# Antibody recognition of translation initiation factor IF-3

The target was translation initiation factor IF-3 from Gammaproteobacteria, possibly a single domain of it: VKRFQTARQNLINSEIRAQEVRLKGLEGEQLGIVSLREALEKTEEAGVDLVEISPNEDPPVCRIIDYGKFLYEKSKSSKEQ

The starting antibody Fv, with heavy (HC) and light (LC) chains each numbered sequentially, was: VH: QVQLQQPGTDLVKPGASVKLSCKASGYTFTLLAFHWVKQRPGQGLEWIGNIYAGLGGTNQNEKFKNKATLTVDKSSSTAYMHLSSLTSEDSAVYYCAIRYQGPTYWGQGTTLTVSS VL: DIVMTQSQKFMSTSVGDRVSVTCKASQNVRNYLAWYQQKPGQSPKALIYSATNRQSGVPDRFTGSGSGTDFTLTISDVQSEDLTEYFCEQRYSDTATFGGGTKLEIK

Backbone model:
């Protein structure tokens, strides 16, 4: 319904609907599979945003990152690793 | 509807490097995660690692830490795996795969032969 | 690493039989477990995800069960095309791992 219809491709914060997520921390660290509530709590403690970076993984993969930094890095990067 | 295309074969010499490709179509590339799997002749499946085409980096099997490097190229919608310092132990079929709404979709695999 | 063990490398069965392929995880992987079929010379084909969910297009005779550490793929009314190899995979860890495989052969 809403997968390809918006300019912004990544769901963030309260837009995320999964019950559990695979979480990547602010420095890219692996935090494992946690509840969405736990992911949002860790995000709030860090003072940044939770971004759903791979919605079709099982469970979806989310990263804790400043949203503005995420958009900047996404627009400039072709990741090599 | 999502499709993955891999070249069928590659023949290389020991000590060389190779860059295996996996071209994706039918879905937004930057939302995909690409998984790479090795299978030697007559052997089982061995997970090498994955790369998130958006900003999520990689996860990698420790066994392949110094052998395989995973990258993506958004402009060509292609995931790559670079294998270095090739030996006969690297002769295998290499699959790329993605997960999409639960199920896993596999490429047809590239058969790599490392021979003098 | 989470080790996935398929203790039976080979199993003999007959067309029409019911056969169960087992997979044990060295740690609790909850329901993050998949099953694959692989015919000679072909890429793996997904059968089951999340331990019990059949992928679209997979015949009803394939059933996944279990959670935690003990998982089973059951094939009821075995067909001749089912006499091939099956792998489990855990997806709980950031580093996925496969079982060693179980090959079904004609008795």

All structures and binding effects were predicted by computation, and none was measured.

## CDR-H2 and its companion loops

Trial 1 combined HC L55R in CDR-H2 with LC S50Y in CDR-L2 and came out far behind the starting design in the prediction. HC L55 had rested against target F70, and LC S50 had hydrogen-bonded to target D58. The variant could not be placed reliably, so its contacts were unknown. Either a charge in place of a hydrophobic contact or a bulky ring in place of a small polar group could have been responsible.

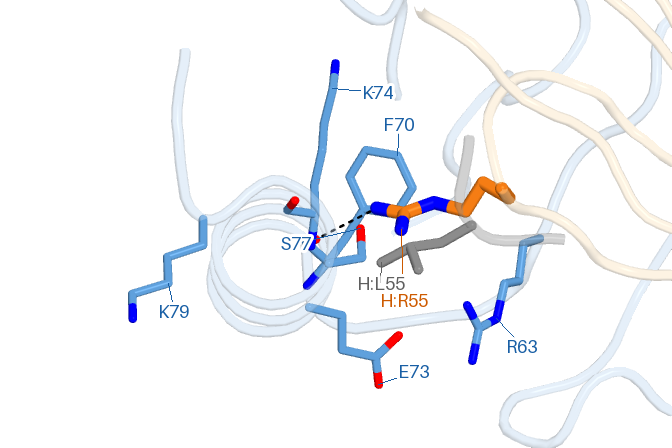
HC L55R near target R63, F70 and K74, with the old side chain gray, the new one orange and target residues blue. Here and below, any dashes link polar atoms that lie close in one sampled model; only those that persist from model to model count as bonds in the text.

Trial 2, HC G56T with HC G102D, was strongly disfavored by the calculation. The backbone of HC G56 had bonded to target K24, while HC G102 in CDR-H3 had only grazed target N56. Again no dependable binding arrangement emerged. Glycine permits turns that other residues strain to make, so either change may have distorted its loop.

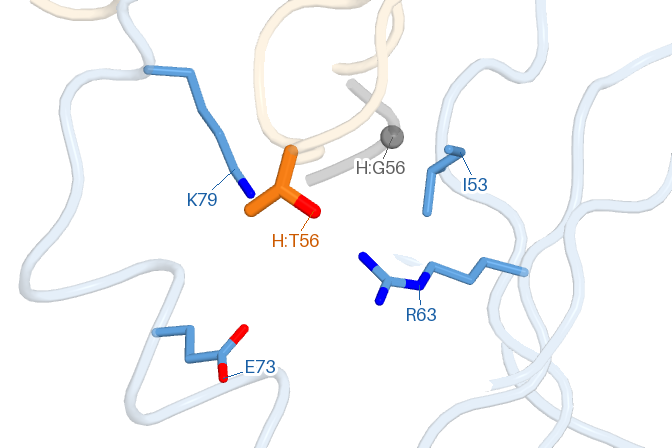
HC G56T, laid onto the earlier design's pose, near target I53, R63 and E73.

In trial 3, HC N59W was predicted to be neutral. A hydrogen bond to target Q30 gave way to packing of the indole against the same residue, apparently an even exchange. The starting design remained the best so far.

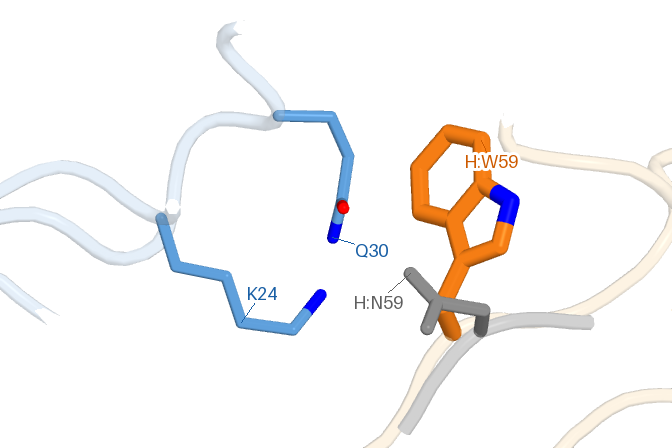
HC N59W beside target K24 and Q30.

Trial 4 paired HC L55F with LC D94E in CDR-L3, and the modelled interface improved. Where leucine had met only target F70, phenylalanine lay against target R63 and the helical residues F70, E73 and K74, with a backbone hydrogen bond to target S77. The longer acid at LC 94 moved its salt bridge from target R22 to K24. Elsewhere, HC L31 gained backbone bonds to target S54 and N56, while HC Y27 and T30 lost hydrogen bonds. Broader packing and longer reach were both plausible contributors, and both changes were carried forward.

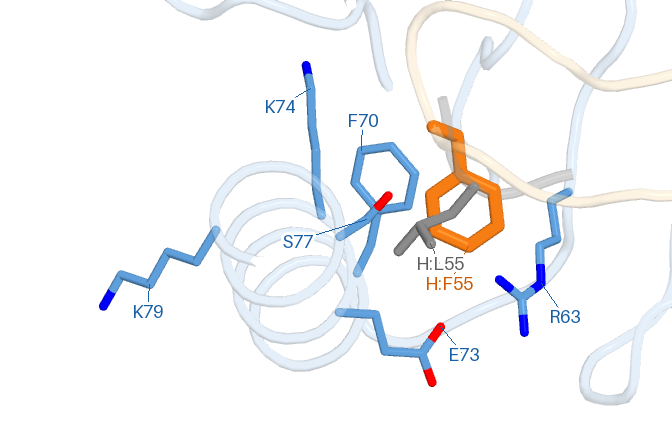
HC L55F among target R63, F70, E73, K74 and S77.

## The heavy chain along target I53 to N56

With HC Y52L and HC Q101R, trial 5 came out behind the best design so far in the prediction. Leucine kept the tyrosine's contacts with target I53 and S54 but lost target V61. Arginine, in CDR-H3, preserved the main-chain bond to target N56 without the glutamine's packing. HC L31 also lost its hold on target S54 and N56, although HC Y27 regained contact with the latter. This rearrangement may have been the cost, and the pair was dropped.

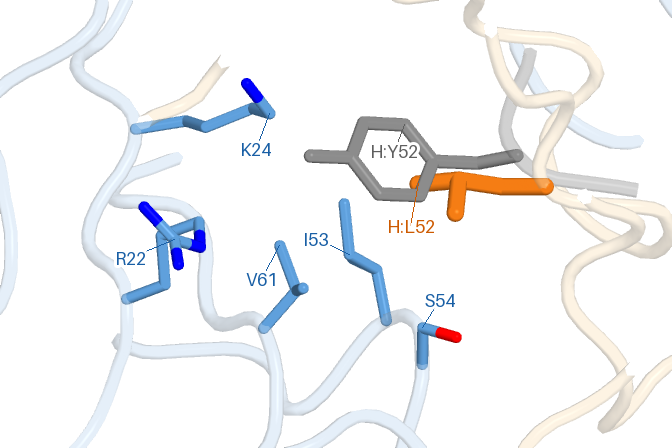
HC Y52L beside target I53, S54 and V61.

Trial 6 combined HC Q101R with HC F34M in CDR-H1 and was predicted to be beneficial. This time arginine retained both the main-chain bond and the packing at target N56, and added another hydrogen bond to it. Neither residue at HC 34 made lasting contact with the target, so any effect there was probably indirect, perhaps through the seating of the loop. Both changes were kept, with their separate contributions unresolved.

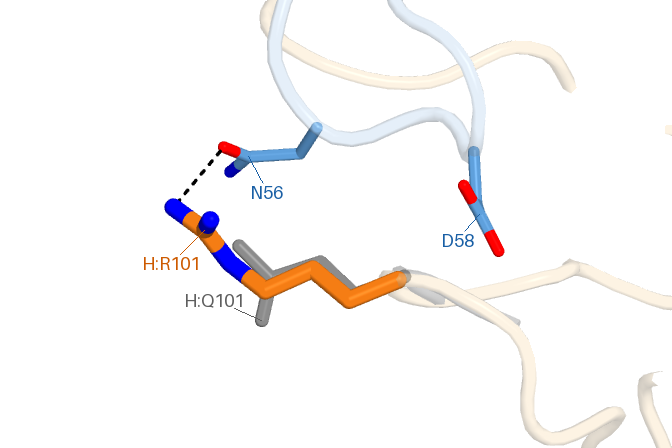
HC Q101R near target N56 and D58.

Trial 7 made HC Y52L alone and came out about level in the prediction. Leucine held on to target I53 and V61 while giving up target K24 and S54. The hydrophobic contacts therefore seemed to be the useful part, at least in this background. Tyrosine stayed.

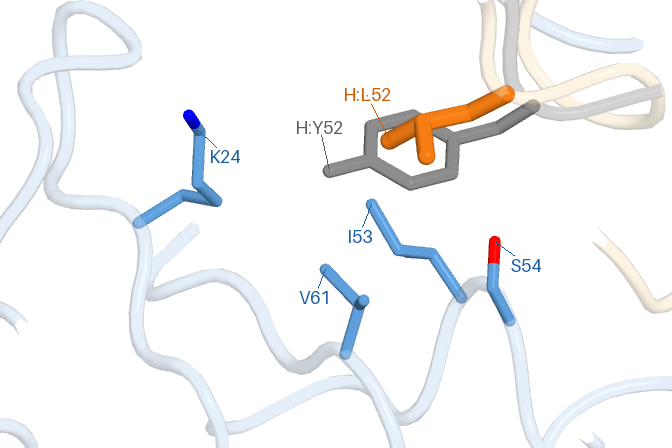
HC Y52L with target K24, I53, S54 and V61.

## CDR-L3 beside target R22 and Q30

LC R91P and LC S93R, in trial 8, were together predicted to be neutral and were not adopted. The hydrogen bond from LC 91 to target R22 involved backbone and survived the proline. At LC 93, arginine merely brushed target R22 and Q30, as serine had. Neither side chain appeared to contribute much.

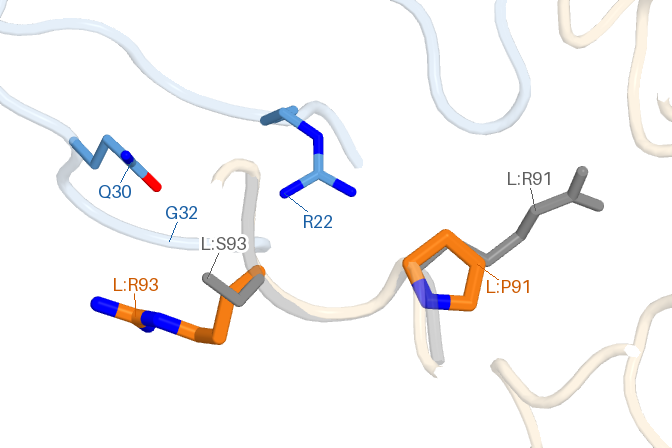
LC R91P and LC S93R near target R22, Q30 and G32.

Trial 9 introduced LC T95P, which made the design more likely to bind, by the model. Threonine had scarcely reached target Q30, and proline had no persistent target contact. The neighboring LC E94 regained a backbone hydrogen bond to target Q30 while losing packing against target R22 and Q30. Direct contacts did not readily explain the gain, but proline may have restrained the loop in a suitable shape. The change was carried forward.

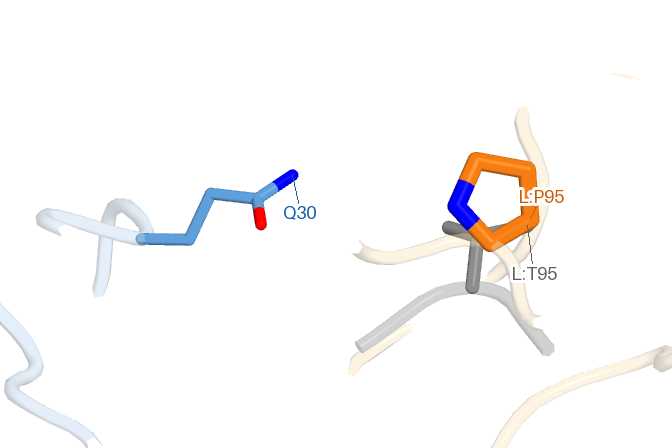
LC T95P near target Q30.

## CDR-H1 and the target loop around E57

In trial 10, HC A33I and LC R30K caused the modelled interface to deteriorate sharply. Lysine preserved the arginine's salt bridge to target E20. Isoleucine, however, replaced the alanine's backbone hydrogen bonds to target S54 and E57 with packing, and HC L31 and L32 lost their contacts with target N56. The branched side chain may have pushed the two loops apart, although it was not tested alone.

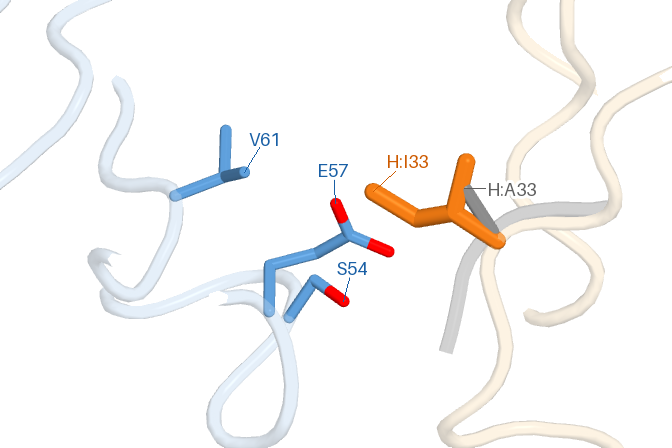
HC A33I among target S54, E57 and V61.

Trial 11, HC L31Y with LC Y92W, was disfavored by the calculation. Both larger residues kept the earlier contacts, HC 31 with target P55 and N56, and LC 92 with target R22 and I33. A backbone bond to target S54 appeared at HC 31 and disappeared at HC A33. These small differences left the outcome unexplained.

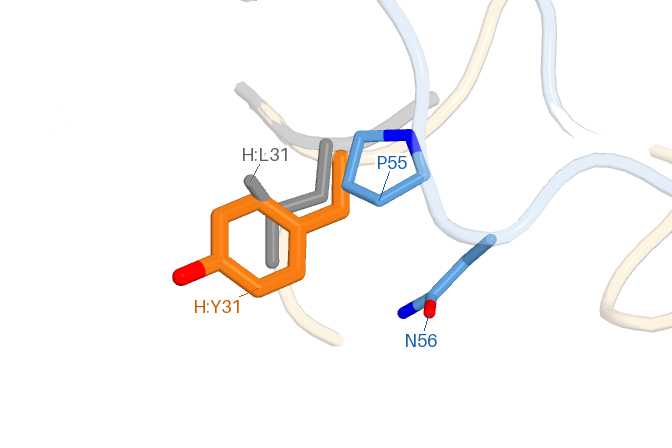
HC L31Y beside target P55 and N56.

HC H35Y, in trial 12, was predicted to be deleterious. Histidine had by now only a marginal contact with target E57, whereas tyrosine formed a hydrogen bond to it. Meanwhile HC N59 lost its bond to target K24. Accommodating the larger ring may have cost more than the new bond returned, and the trial 9 design remained the best so far.

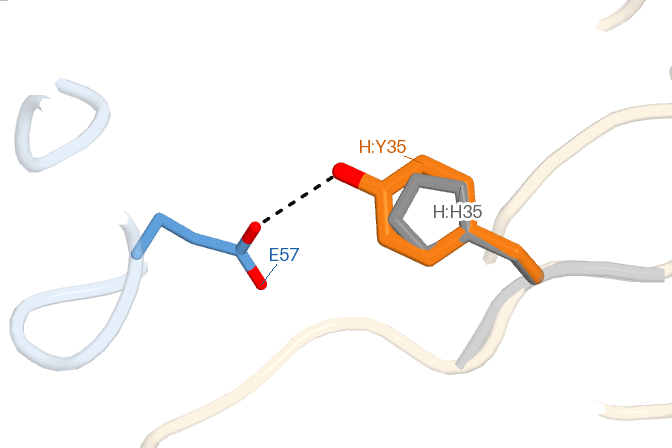
HC H35Y near target E57.

## The target helix and neighboring strands

Trial 13 joined HC A33P to HC F55S and left the design much less likely to bind, by the model. Proline, which has no amide hydrogen to donate, touched target E57 but lost the backbone bonds to target S54 and E57. Serine kept only target F70 from a patch that had included I53 and K74. Either loss could have mattered, and a salt bridge gained between HC R99 and target E57 did not compensate.

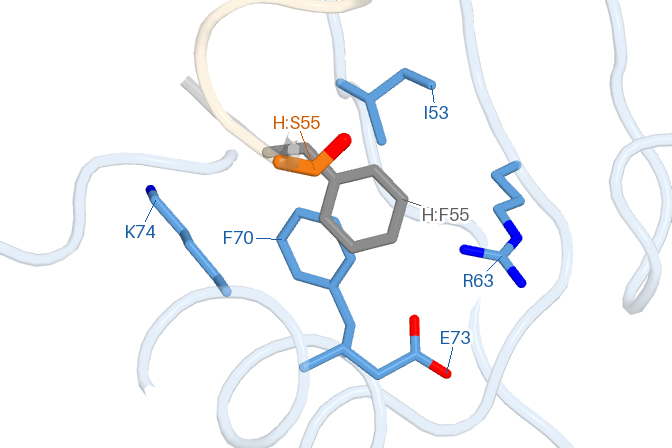
HC F55S near target I53, F70 and K74.

In trial 14, LC E94Y came out behind in the prediction. Glutamate had supplied a salt bridge to target K24 and a backbone bond to target Q30. Tyrosine instead hydrogen-bonded to target R22 and leaned against target R22 and Q30. This single change suggested that the negative charge was worth more than aromatic packing beside these basic residues, though heavy-chain contacts shifted too.

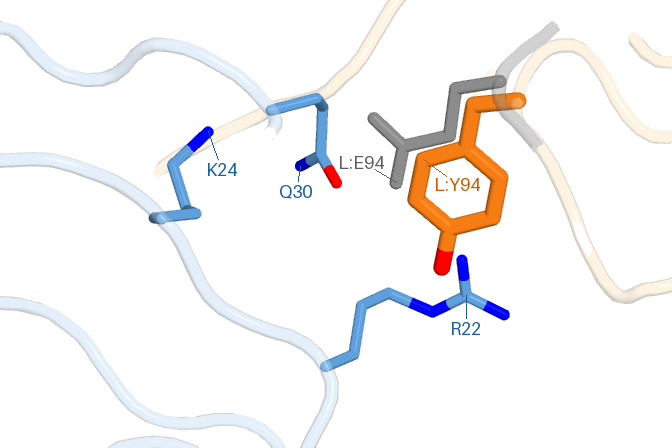
LC E94Y among target R22, K24 and Q30.

Trial 15 combined HC Y52F and HC F55T, and the modelled interface deteriorated. Phenylalanine reproduced the tyrosine's packing against target I53, S54 and V61. Threonine still met target I53 and F70 and gained a backbone bond to target S77, but no longer reached target K74. Reduced coverage of the helix was a plausible cause, though the changes were not separated.

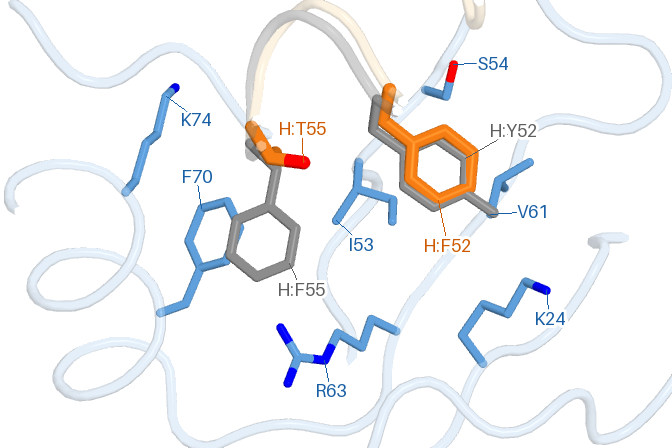
HC Y52F and HC F55T with target I53, V61, F70 and K74.

Trial 16 applied HC Y52L to the best design so far and was predicted to be neutral. As in trial 7, leucine kept target I53 and V61 and let go of target S54, while LC Y32 gained a hydrogen bond to target E20. The change was not retained.

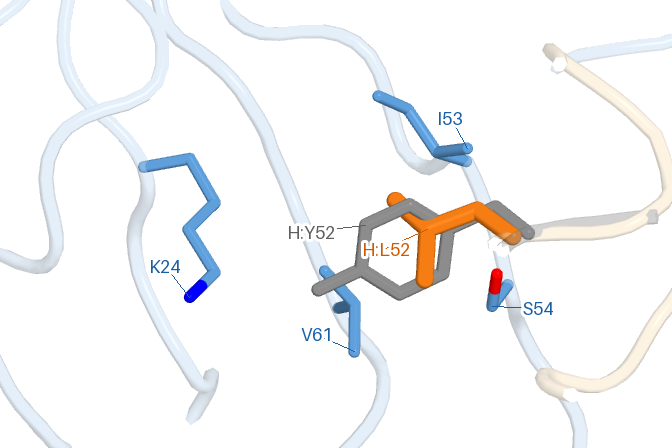
HC Y52L near target I53, S54 and V61.

## The interface as a whole

The best design overall came from trial 9 and was far ahead of the start in the prediction. It carried HC F34M, L55F and Q101R, with LC D94E and T95P.

Its sequence was: VH: QVQLQQPGTDLVKPGASVKLSCKASGYTFTLLAMHWVKQRPGQGLEWIGNIYAGFGGTNQNEKFKNKATLTVDKSSSTAYMHLSSLTSEDSAVYYCAIRYRGPTYWGQGTTLTVSS VL: DIVMTQSQKFMSTSVGDRVSVTCKASQNVRNYLAWYQQKPGQSPKALIYSATNRQSGVPDRFTGSGSGTDFTLTISDVQSEDLTEYFCEQRYSEPATFGGGTKLEIK

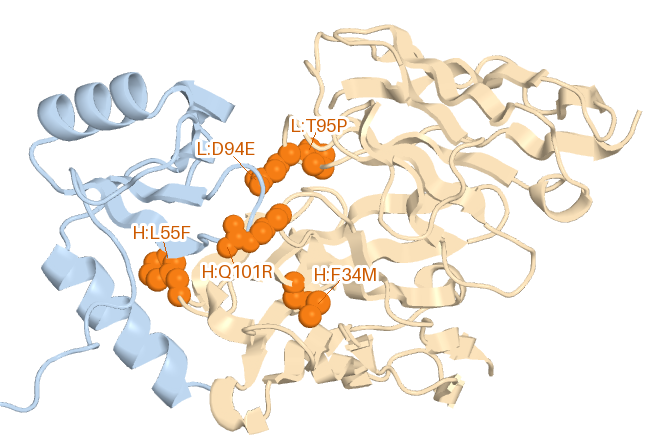
The final complex, with the target pale blue, the binder pale orange and side chains that differ from the start as orange spheres.

The predictions favored a binder that followed target S54 to E57 closely through backbone hydrogen bonds, using HC L31, a small alanine at HC 33 and HC R101. They favored a broad aromatic side chain at HC 55 against target I53, F70 and K74, although the evidence for all these positions came from paired changes. At HC 52, either tyrosine or leucine could cover target I53 and V61. On the light chain, the preferred arrangement placed glutamate at LC 94 opposite target K24 and proline at LC 95, while retaining a basic LC 30 near target E20 and backbone bonds from LC 91 and 92 to target R22.

The calculation disfavored tyrosine at HC 35 or LC 94. It also disfavored pairs of changes that put isoleucine or proline at HC 33, placed a small polar or charged residue at HC 55, enlarged HC 31 and LC 92, or replaced the glycines at HC 56 and 102.